User: The target is a CdiI immunity protein domain-containing protein from Pseudomonadota.

Target sequence: MEKFELSKLEYPAMREELISYLEGLSSVDYQYNAWVSRANPDIGYDEFNYAVHFLYDDTDLANDPRSWIGIVLRGESEVAAISDVVNSIDRVFDKYGTCLTDAEYLTKPEWVDVVESSKRALIMFSQMLSF

Starting nanobody, numbered sequentially: QVQLQESGGGLVQAGGSLRLSCAASGGILLSSLSGWFRQAPGKEREFVAASNRGGNYTYYADSVRGRFTISRDNAKNTVYLEMNSLKPEDTAVYYCAASLFLSYTGSSPSDYDFWGQGTQVTVSS

Predicted starting complex, target first:
């Protein structure tokens, strides 16, 4: 199975952008403060839909993550991690639709799966060597 | 496993500058949140600065805002604290800290999973 070192990935800036979305998806504290309350003016505007747009529209990672090995992803372990995140989001959208507010999504029982899968993906992406 | 090691501390005259470095080892890249804390003798550990991996989150304690800058070099797995216009009140042991996950501000020690051993900064009048 193909594995790539971080220094060999074709689009490292795009990988950094992916990681930033995983960071937001993995932290309920961040989500509430950046997507909903926005009480701290030092935190830039953000919303759930930016992560969704990146995964489903800009990169096609949601549909064909394996094609991004060597480009943004290091190998099959990262493909599996991204697929778990996408599947968790798909289950939320399948049950509740795509038109809820960010605050409403955070209240759903299944949202915990989005958070937990994103945490696991961050752990995988944070390793110096791909698994 | 993950080890954080500060360097760059020392003795400096008031008005001077120092740059602290925090290198991570143990096979893990720097995580989503990095922070600097300090502790003077007889005082509680206090927050100095925090930043996320991307650099678009940066928070400073009021006492250092405008004088200190936190930054990262992800290729070197290193976080920096540039300290300018140093005052005797800045004398402390400085600790770097890291977490794999974001928190709102990163200003609480409980936000961090990994800690360095500390480096002494002494600012003479």
């Amino acid at each position: 199975m193909e594995k790539f070192e971080l220094s060999k990935l074709e689009y490292p800036a795009m990988r950094e952008e992916l990681i930033s979305y995983l960071e937001g998806l993995s932290s309920v504290d961040y989500q509430y403060n950046a997507w909903v309350s926005r009480a701290n003016p030092d935190i830039g505007y953000d919303e759930f839909n930016y992560a969704v747009h990146f995964l489903y529209d800009d990169t096609d990672l949601a549909n064909d993550p394996r094609s991004w090995i060597g480009i943004v992803l290091r190998g099959e372990s990262e493909v599996a991690a991204i697929s778990d995140v996408v599947n968790s989001i798909d289950r939320v959208f399948d049950k509740y639709g795509t038109c809820l507010t960010d605050a409403e999504y955070l209240t759903k029982p299944e949202w915990v799966d989005v958070v937990e899968s994103s945490k696991r993906a961050l752990i995988m992406f944070s390793q110096m060597l791909s698994f | 496993q993950v080890q954080l090691q500060e360097s760059g501390g020392g003795l400096v005259q008031a008005g001077g500058s120092l740059r602290l470095s925090c290198a991570a080892s143990g096979g893990i890249l720097l995580s989503s949140l990095s922070g600097w804390f300090r502790q003077a003798p007889g005082k509680e550990r206090e927050f100095v600065a925090a930043s996320n991996r991307g650099g678009n989150y940066t928070y400073y304690a009021d006492s250092v805002r405008g004088r200190f800058t936190i930054s990262r070099d992800n290729a070197k797995n290193t976080v920096y604290l540039e300290m300018n216009s140093l005052k005797p009140e800045d004398t402390a042991v400085y600790y770097c800290a890291a977490s794999l996950f974001l928190s709102y501000t990163g200003s609480s020690p409980s936000d961090y999973d990994f800690w360095g051993q500390g480096t002494q900064v002494t600012v003479s009048s």

Expert: All the structures and binding outcomes here come from prediction rather than measurement.

User: The binder's Tyr59, in CDR2, only grazes the target's Asn40 and Asp42. Is p.Tyr59Trp a predicted upgrade over the starting design?

Expert: No, it's a sideways move, so the starting sequence remains the working design. Trp59 brushes the target's Asn40 and Ile43, and the binder's Tyr57 gains contact with target Gly44. The larger ring probably lies too near the edge of the interface to matter.

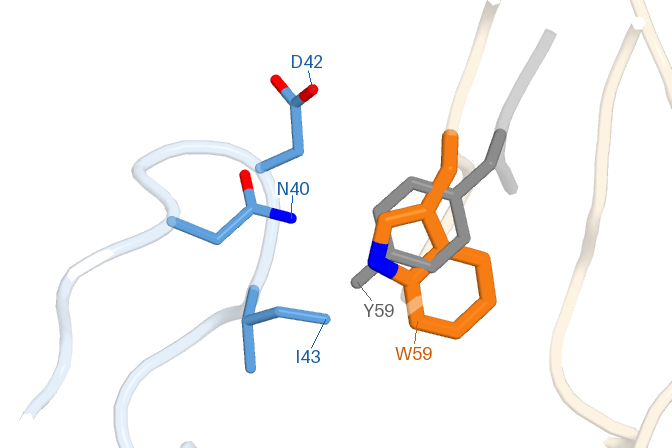
The p.Tyr59Trp site near target Asn40, Asp42 and Ile43, with the old side chain gray, the new one orange and target residues blue. Throughout, dashed lines are the polar contacts of just the one model drawn; the text counts only contacts that most of the models share.

User: In CDR1, Leu29 rests against the target's Leu6, Ser126 and Met128, with a backbone hydrogen bond to Ser126. In CDR2, Tyr57 lies against target Ile43. Rate p.Leu29Glu/p.Tyr57Thr as positive, negative or null for predicted affinity.

Expert: Strongly negative, most likely. No reliable binding arrangement emerges. A charged glutamate plausibly suits the greasy Leu6 and Met128 patch poorly, but this variant cannot separate the two mutations.

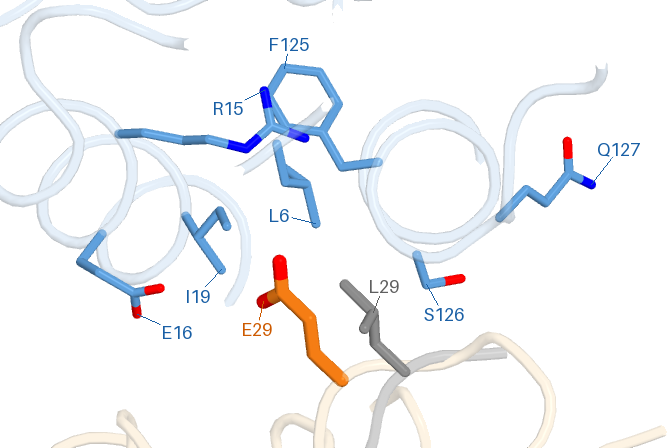
The p.Leu29Glu site with target Leu6, Phe125, Ser126 and Gln127.

User: Take Leu29 again, along with CDR1's Ser32, which nestles against the target's Glu23 and hydrogen-bonds to it. Hypothetically, would p.Leu29Asp/p.Ser32Asn make binding worse or better?

Expert: Much worse, by prediction, with no dependable placement on the target. Aspartate again brings charge to a hydrophobic patch, while asparagine may crowd Glu23. Either or both could be responsible.

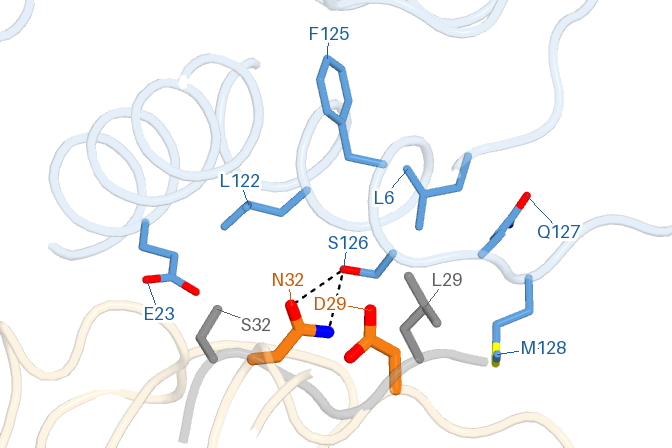
The p.Leu29Asp/p.Ser32Asn sites with target Leu6, Glu23, Ser126 and Met128.

User: Ser103, in CDR3, has only glancing contact with the target's Asp29. Describe the predicted binding consequence of p.Ser103Pro.

Expert: Decline. Pro103 still just skims Asp29. The binder's Tyr104 settles against Asp29 but leaves target Asn40 and Ile43, and the binder's Arg53 loses its salt bridge to Glu23. Proline restricts the backbone, so it may bend CDR3 in a way that displaces its neighbor.

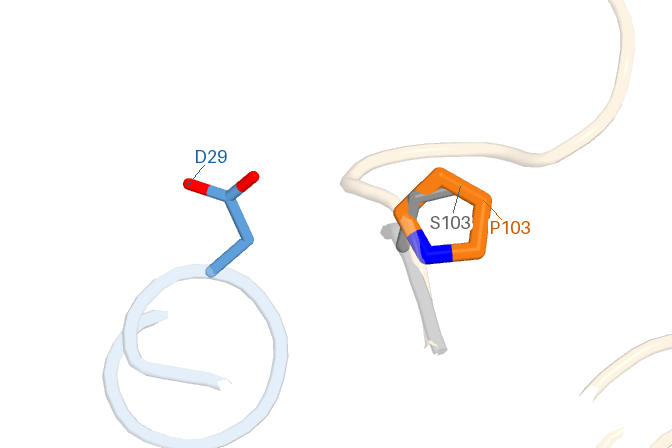
The p.Ser103Pro site beside target Asp29.

User: That neighbor, Tyr104, lies against the target's Asn33, Asn40 and Ile43, and its backbone hydrogen-bonds to Asp29. Is binding predicted to be lost with p.Tyr104Gln?

Expert: Yes, modelled binding declines. Gln104 only grazes Asp29, Asn33 and Ile43. The binder's Asn56 gains a hydrogen bond to target Tyr30, but binder Gly27 loses its backbone bond to Met128, and Arg53 its salt bridge to Glu23. The broad ring seems to provide a footing that a slender, flexible chain cannot.

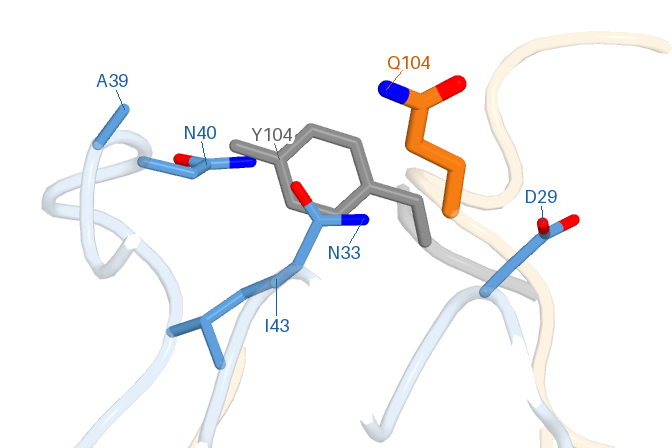
The p.Tyr104Gln site with target Asp29, Asn33, Asn40 and Ile43.

User: Arg53, in CDR2, forms salt bridges with the target's Glu16 and Glu23, hydrogen-bonds to the Glu16 backbone and leans on Ile19 and Glu23. Does p.Arg53Glu undermine what the working design does well?

Expert: Yes, it severely undermines predicted binding, leaving no trustworthy model of the complex. Reversing the charge beside these helical glutamates presumably turns attraction into repulsion.

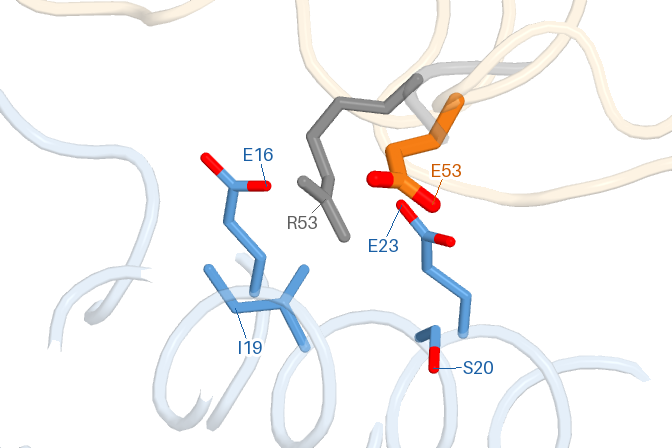
The p.Arg53Glu site with target Glu16, Ile19, Ser20 and Glu23.

User: Back to the binder's Ser32, hydrogen-bonded to target Glu23. Is p.Ser32Ile an upgrade for predicted binding?

Expert: No, it's a steep downgrade, and the binder finds no convincing position. Isoleucine removes the hydroxyl and puts a branched hydrocarbon beside a carboxylate, which probably costs both the hydrogen bond and the close fit.

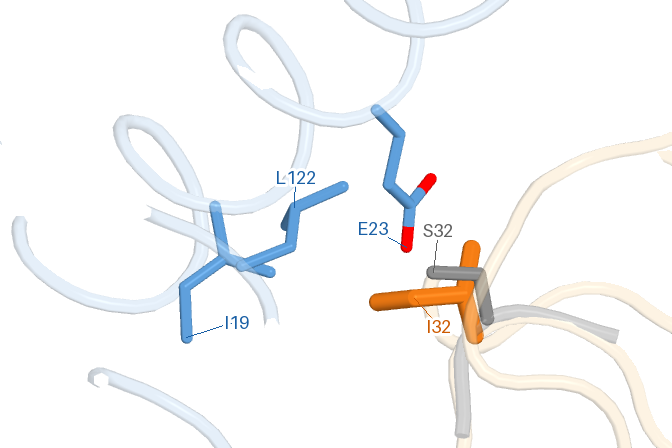
The p.Ser32Ile site with target Ile19, Glu23 and Leu122.

User: Tyr104 still covers the target's Asn33, Asn40 and Ile43, next to Asp29. How would you rate p.Tyr104Arg for expected affinity?

Expert: Very negative, most likely. No credible docking results. Nearby Asp29 might seem to invite a positive charge, but tyrosine's bond to it comes from the backbone. Together with glutamine, this suggests that the spot prefers a flat ring to a long polar chain.

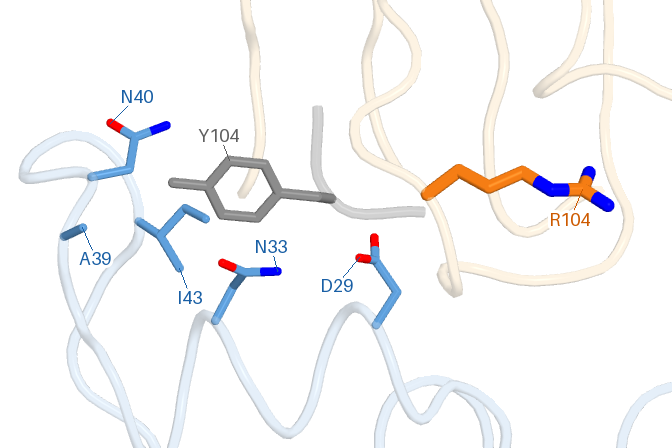
The p.Tyr104Arg variant laid onto the earlier design's pose, with target Asp29, Asn33, Asn40 and Ile43.

User: Would p.Ser32Trp, replacing the serine that meets target Glu23, hypothetically make this binder worse or better?

Expert: Far worse in the prediction, which cannot settle on a bound arrangement. Tryptophan can donate a hydrogen bond but is probably much too bulky here. Every replacement so far is larger than serine, which fits the idea of a tight space.

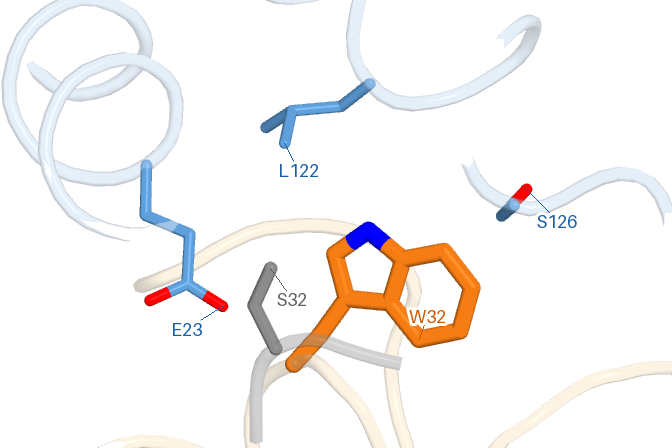
The p.Ser32Trp site with target Glu23, Leu122 and Ser126.

User: The binder's Leu29 touches target Leu6, Ser126 and Met128. What is the computed consequence of p.Leu29Met for binding?

Expert: Decline. Met29 keeps only the Met128 contact, and the backbone bond to Ser126 disappears. Being hydrophobic is apparently not enough: leucine's branched shape may be what holds this stretch of CDR1 in place.

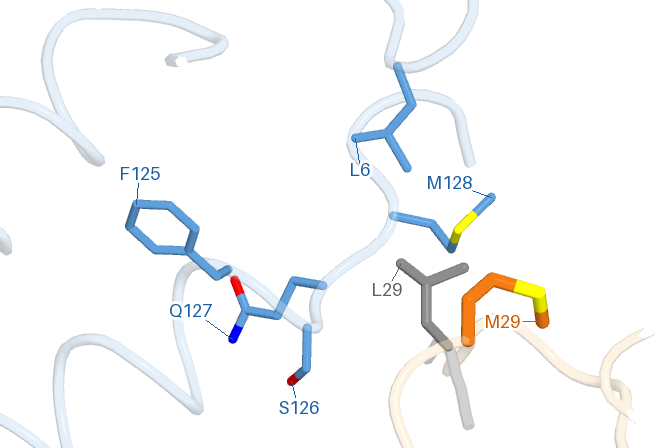
The p.Leu29Met site with target Leu6, Ser126 and Met128.

User: The binder's Tyr57 rests on Ile43, in a target loop. Is predicted binding lost with p.Tyr57Gln?

Expert: No, it's predicted to gain, and this variant becomes the working design. Gln57 rests on Ile43 just as tyrosine does, so the contacts don't explain the improvement. The ring appears dispensable, though that says little about threonine, which appears here only alongside p.Leu29Glu.

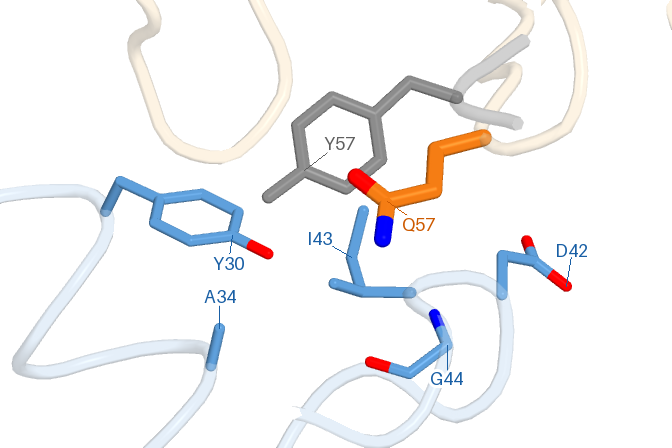
The p.Tyr57Gln site with target Tyr30, Asp42, Ile43 and Gly44.

User: Phe101, in CDR3, sits against Lys119, Leu122 and Ile123 on a target helix. Does p.Phe101Asp undermine the new working design?

Expert: Yes, badly, according to the prediction, which yields no reliable complex. Aspartate could in principle pair with Lys119, but this surface likely needs a large nonpolar group to cover Leu122, Ile123 and the lysine's hydrocarbon stem.

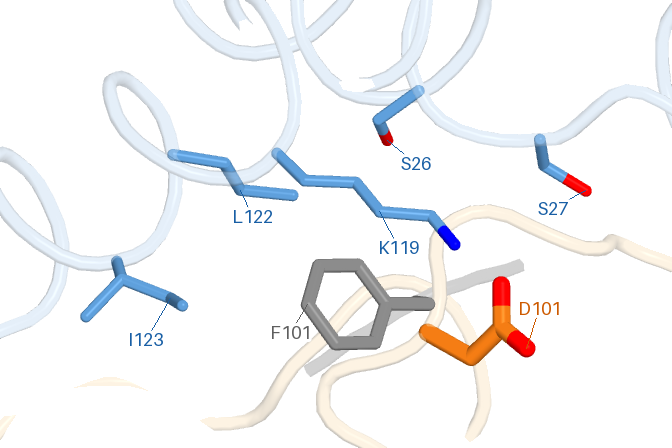
The p.Phe101Asp variant laid onto the earlier design's pose, with target Lys119, Leu122 and Ile123.

User: In CDR1, Leu30 touches the target's Ile19, while Ser34 has no consistent contact. Is p.Leu30Phe/p.Ser34Thr a predicted upgrade over the working design?

Expert: Yes, it's an upgrade, and both mutations join Gln57 in the working design. Phe30 keeps Ile19 and also reaches target Leu122, Phe125 and Ser126, while the binder's Arg53 gains a hydrogen bond to Ser20. Thr34 makes no lasting contact. A ring spanning these helical patches is a plausible explanation, but the two mutations aren't assessed separately.

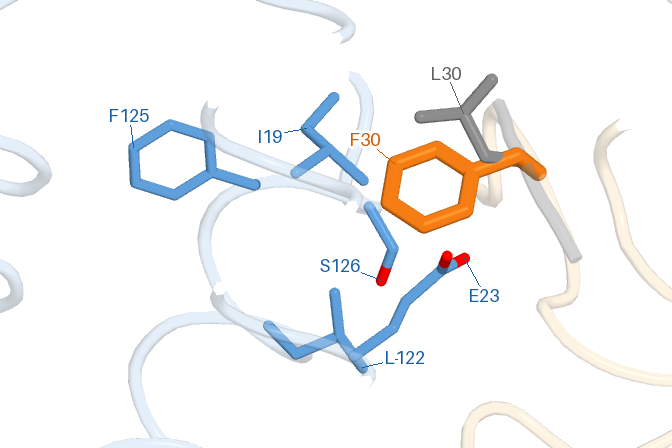
The p.Leu30Phe site with target Ile19, Leu122, Phe125 and Ser126.

User: Gly54, in CDR2, has no regular contact with the target. Rate p.Gly54Asn as positive, negative or null for modelled affinity.

Expert: Positive, most likely, so Asn54 is carried forward too. It hydrogen-bonds to the target's Ser20. The short amide seems to reach a polar partner that glycine, lacking a side chain, leaves unused.

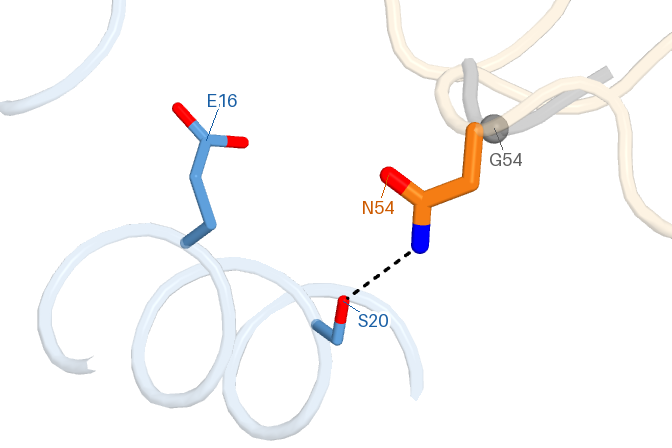
The p.Gly54Asn site with target Glu16 and Ser20.

User: Return to Phe101 and its contacts with target Lys119, Leu122 and Ile123. Hypothetically, would p.Phe101Leu bind worse or better?

Expert: Worse, as modelled. Leu101 retains only Lys119, although the binder's Leu100 picks up Ile123. Binder Ile28 loses contact with Ser126, and Tyr104 loses its hydrogen bonds to Asp29 and the Asn40 backbone. Leucine is less disruptive than aspartate, but probably too small to replace the ring.

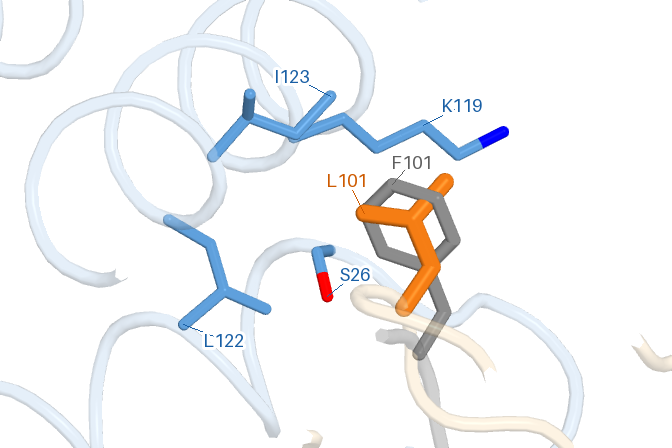
The p.Phe101Leu site with target Lys119, Leu122 and Ile123.

User: Arg53 now bonds to the target's Ser20, besides touching Ile19 and bridging Glu16 and Glu23. What verdict describes the expected effect of p.Arg53His on binding?

Expert: Decline. His53 hydrogen-bonds to Glu16 and Glu23 and lies against Ile19, Ser20 and Glu23, but forms no salt bridges. Elsewhere, binder Arg65 gains a salt bridge to Asp42, and Ile28 slips off Ser126. Histidine is shorter and mostly neutral, so it likely satisfies this acidic patch less well.

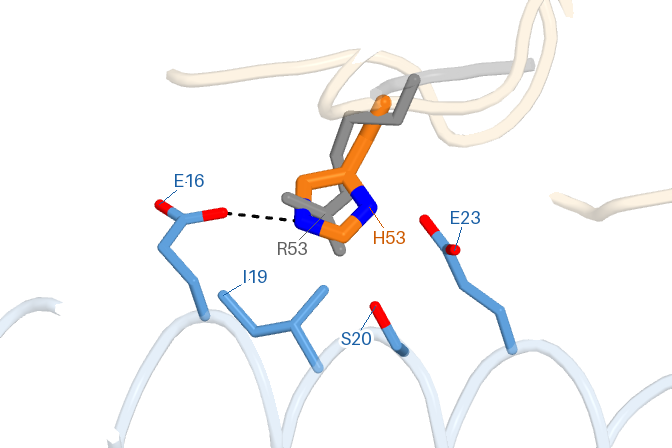
The p.Arg53His site with target Glu16, Ile19, Ser20 and Glu23.

User: With Asn54 now beside it, Arg53 still pairs with target Glu16 and Glu23. Is binding lost with p.Arg53Glu in this working design?

Expert: Yes, predicted binding falls sharply, again without a believable bound structure. The mutations acquired since the start apparently cannot offset a negative charge facing those glutamates.

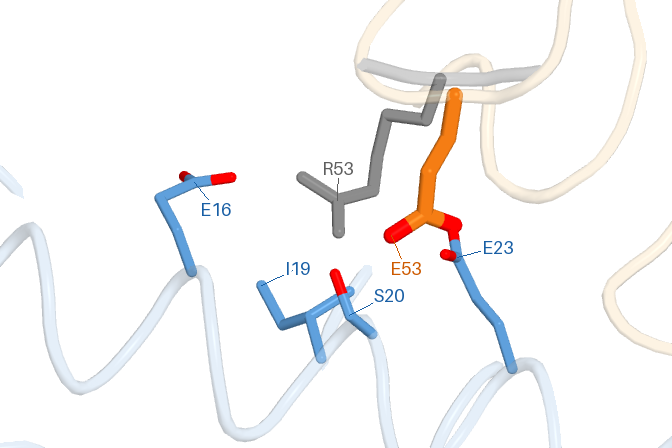
The p.Arg53Glu variant laid onto the earlier design's pose, with target Glu16, Ser20 and Glu23.

User: The binder's Phe30 contacts target Ile19, Leu122, Phe125 and Ser126. Does p.Phe30Val undermine what the working design does well?

Expert: Yes, it greatly undermines expected binding. Val30 reaches only Ser126. The binder's Ile28 shifts from Ser126 to Met128, and the backbone bonds from Gly27 to Met128 and Leu29 to Ser126 vanish. Since Thr34 is still present, position 30 matters in itself. Valine is probably too short to fill the space and steady CDR1.

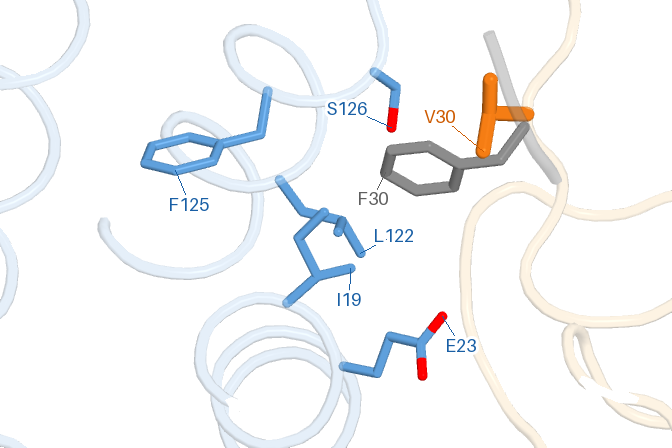
The p.Phe30Val site with target Ile19, Leu122, Phe125 and Ser126.

User: Which design comes out best overall?

Expert: The one carrying p.Leu30Phe/p.Ser34Thr/p.Gly54Asn/p.Tyr57Gln. It is predicted to bind far better than the starting design, with a confidently modelled interface.

Final sequence: QVQLQESGGGLVQAGGSLRLSCAASGGILFSSLTGWFRQAPGKEREFVAASNRNGNQTYYADSVRGRFTISRDNAKNTVYLEMNSLKPEDTAVYYCAASLFLSYTGSSPSDYDFWGQGTQVTVSS

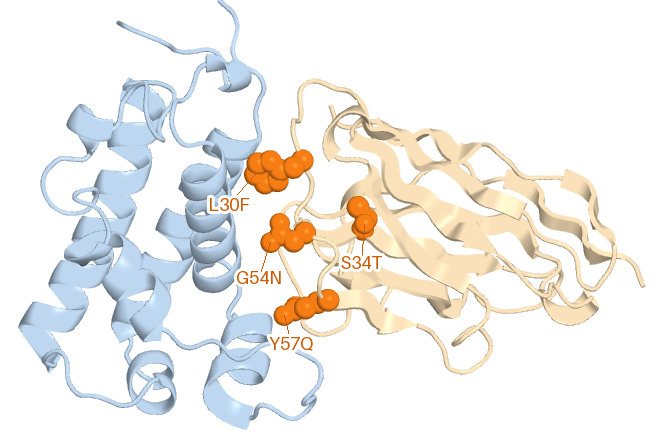
The whole final complex, with the target pale blue, the binder pale orange and side chains that differ from the start as orange spheres.

User: What does this target want from a binder?

Expert: The predictions favor well-fitted hydrophobic side chains near the target's C-terminus: binder Leu29 against Leu6 and Met128, Phe30 between Ile19 and Phe125, and Phe101 over Leu122 and Ile123. Backbone hydrogen bonds from Gly27 and Leu29 accompany that fit.

Along the target's acidic helix, they favor a positive Arg53 for Glu16 and Glu23, a small Ser32 hydroxyl for Glu23, and an Asn54 amide for Ser20. Near target Asn33, Asn40 and Ile43, they favor the ring of binder Tyr104, with glutamine preferred to tyrosine at 57 and no benefit from tryptophan at 59.

They argue against negative charge at binder positions 53 and 101, and probably 29. They also disfavor methionine at 29, bulk at 32, proline at 103, and giving up the aromatic rings at 30, 101 or 104.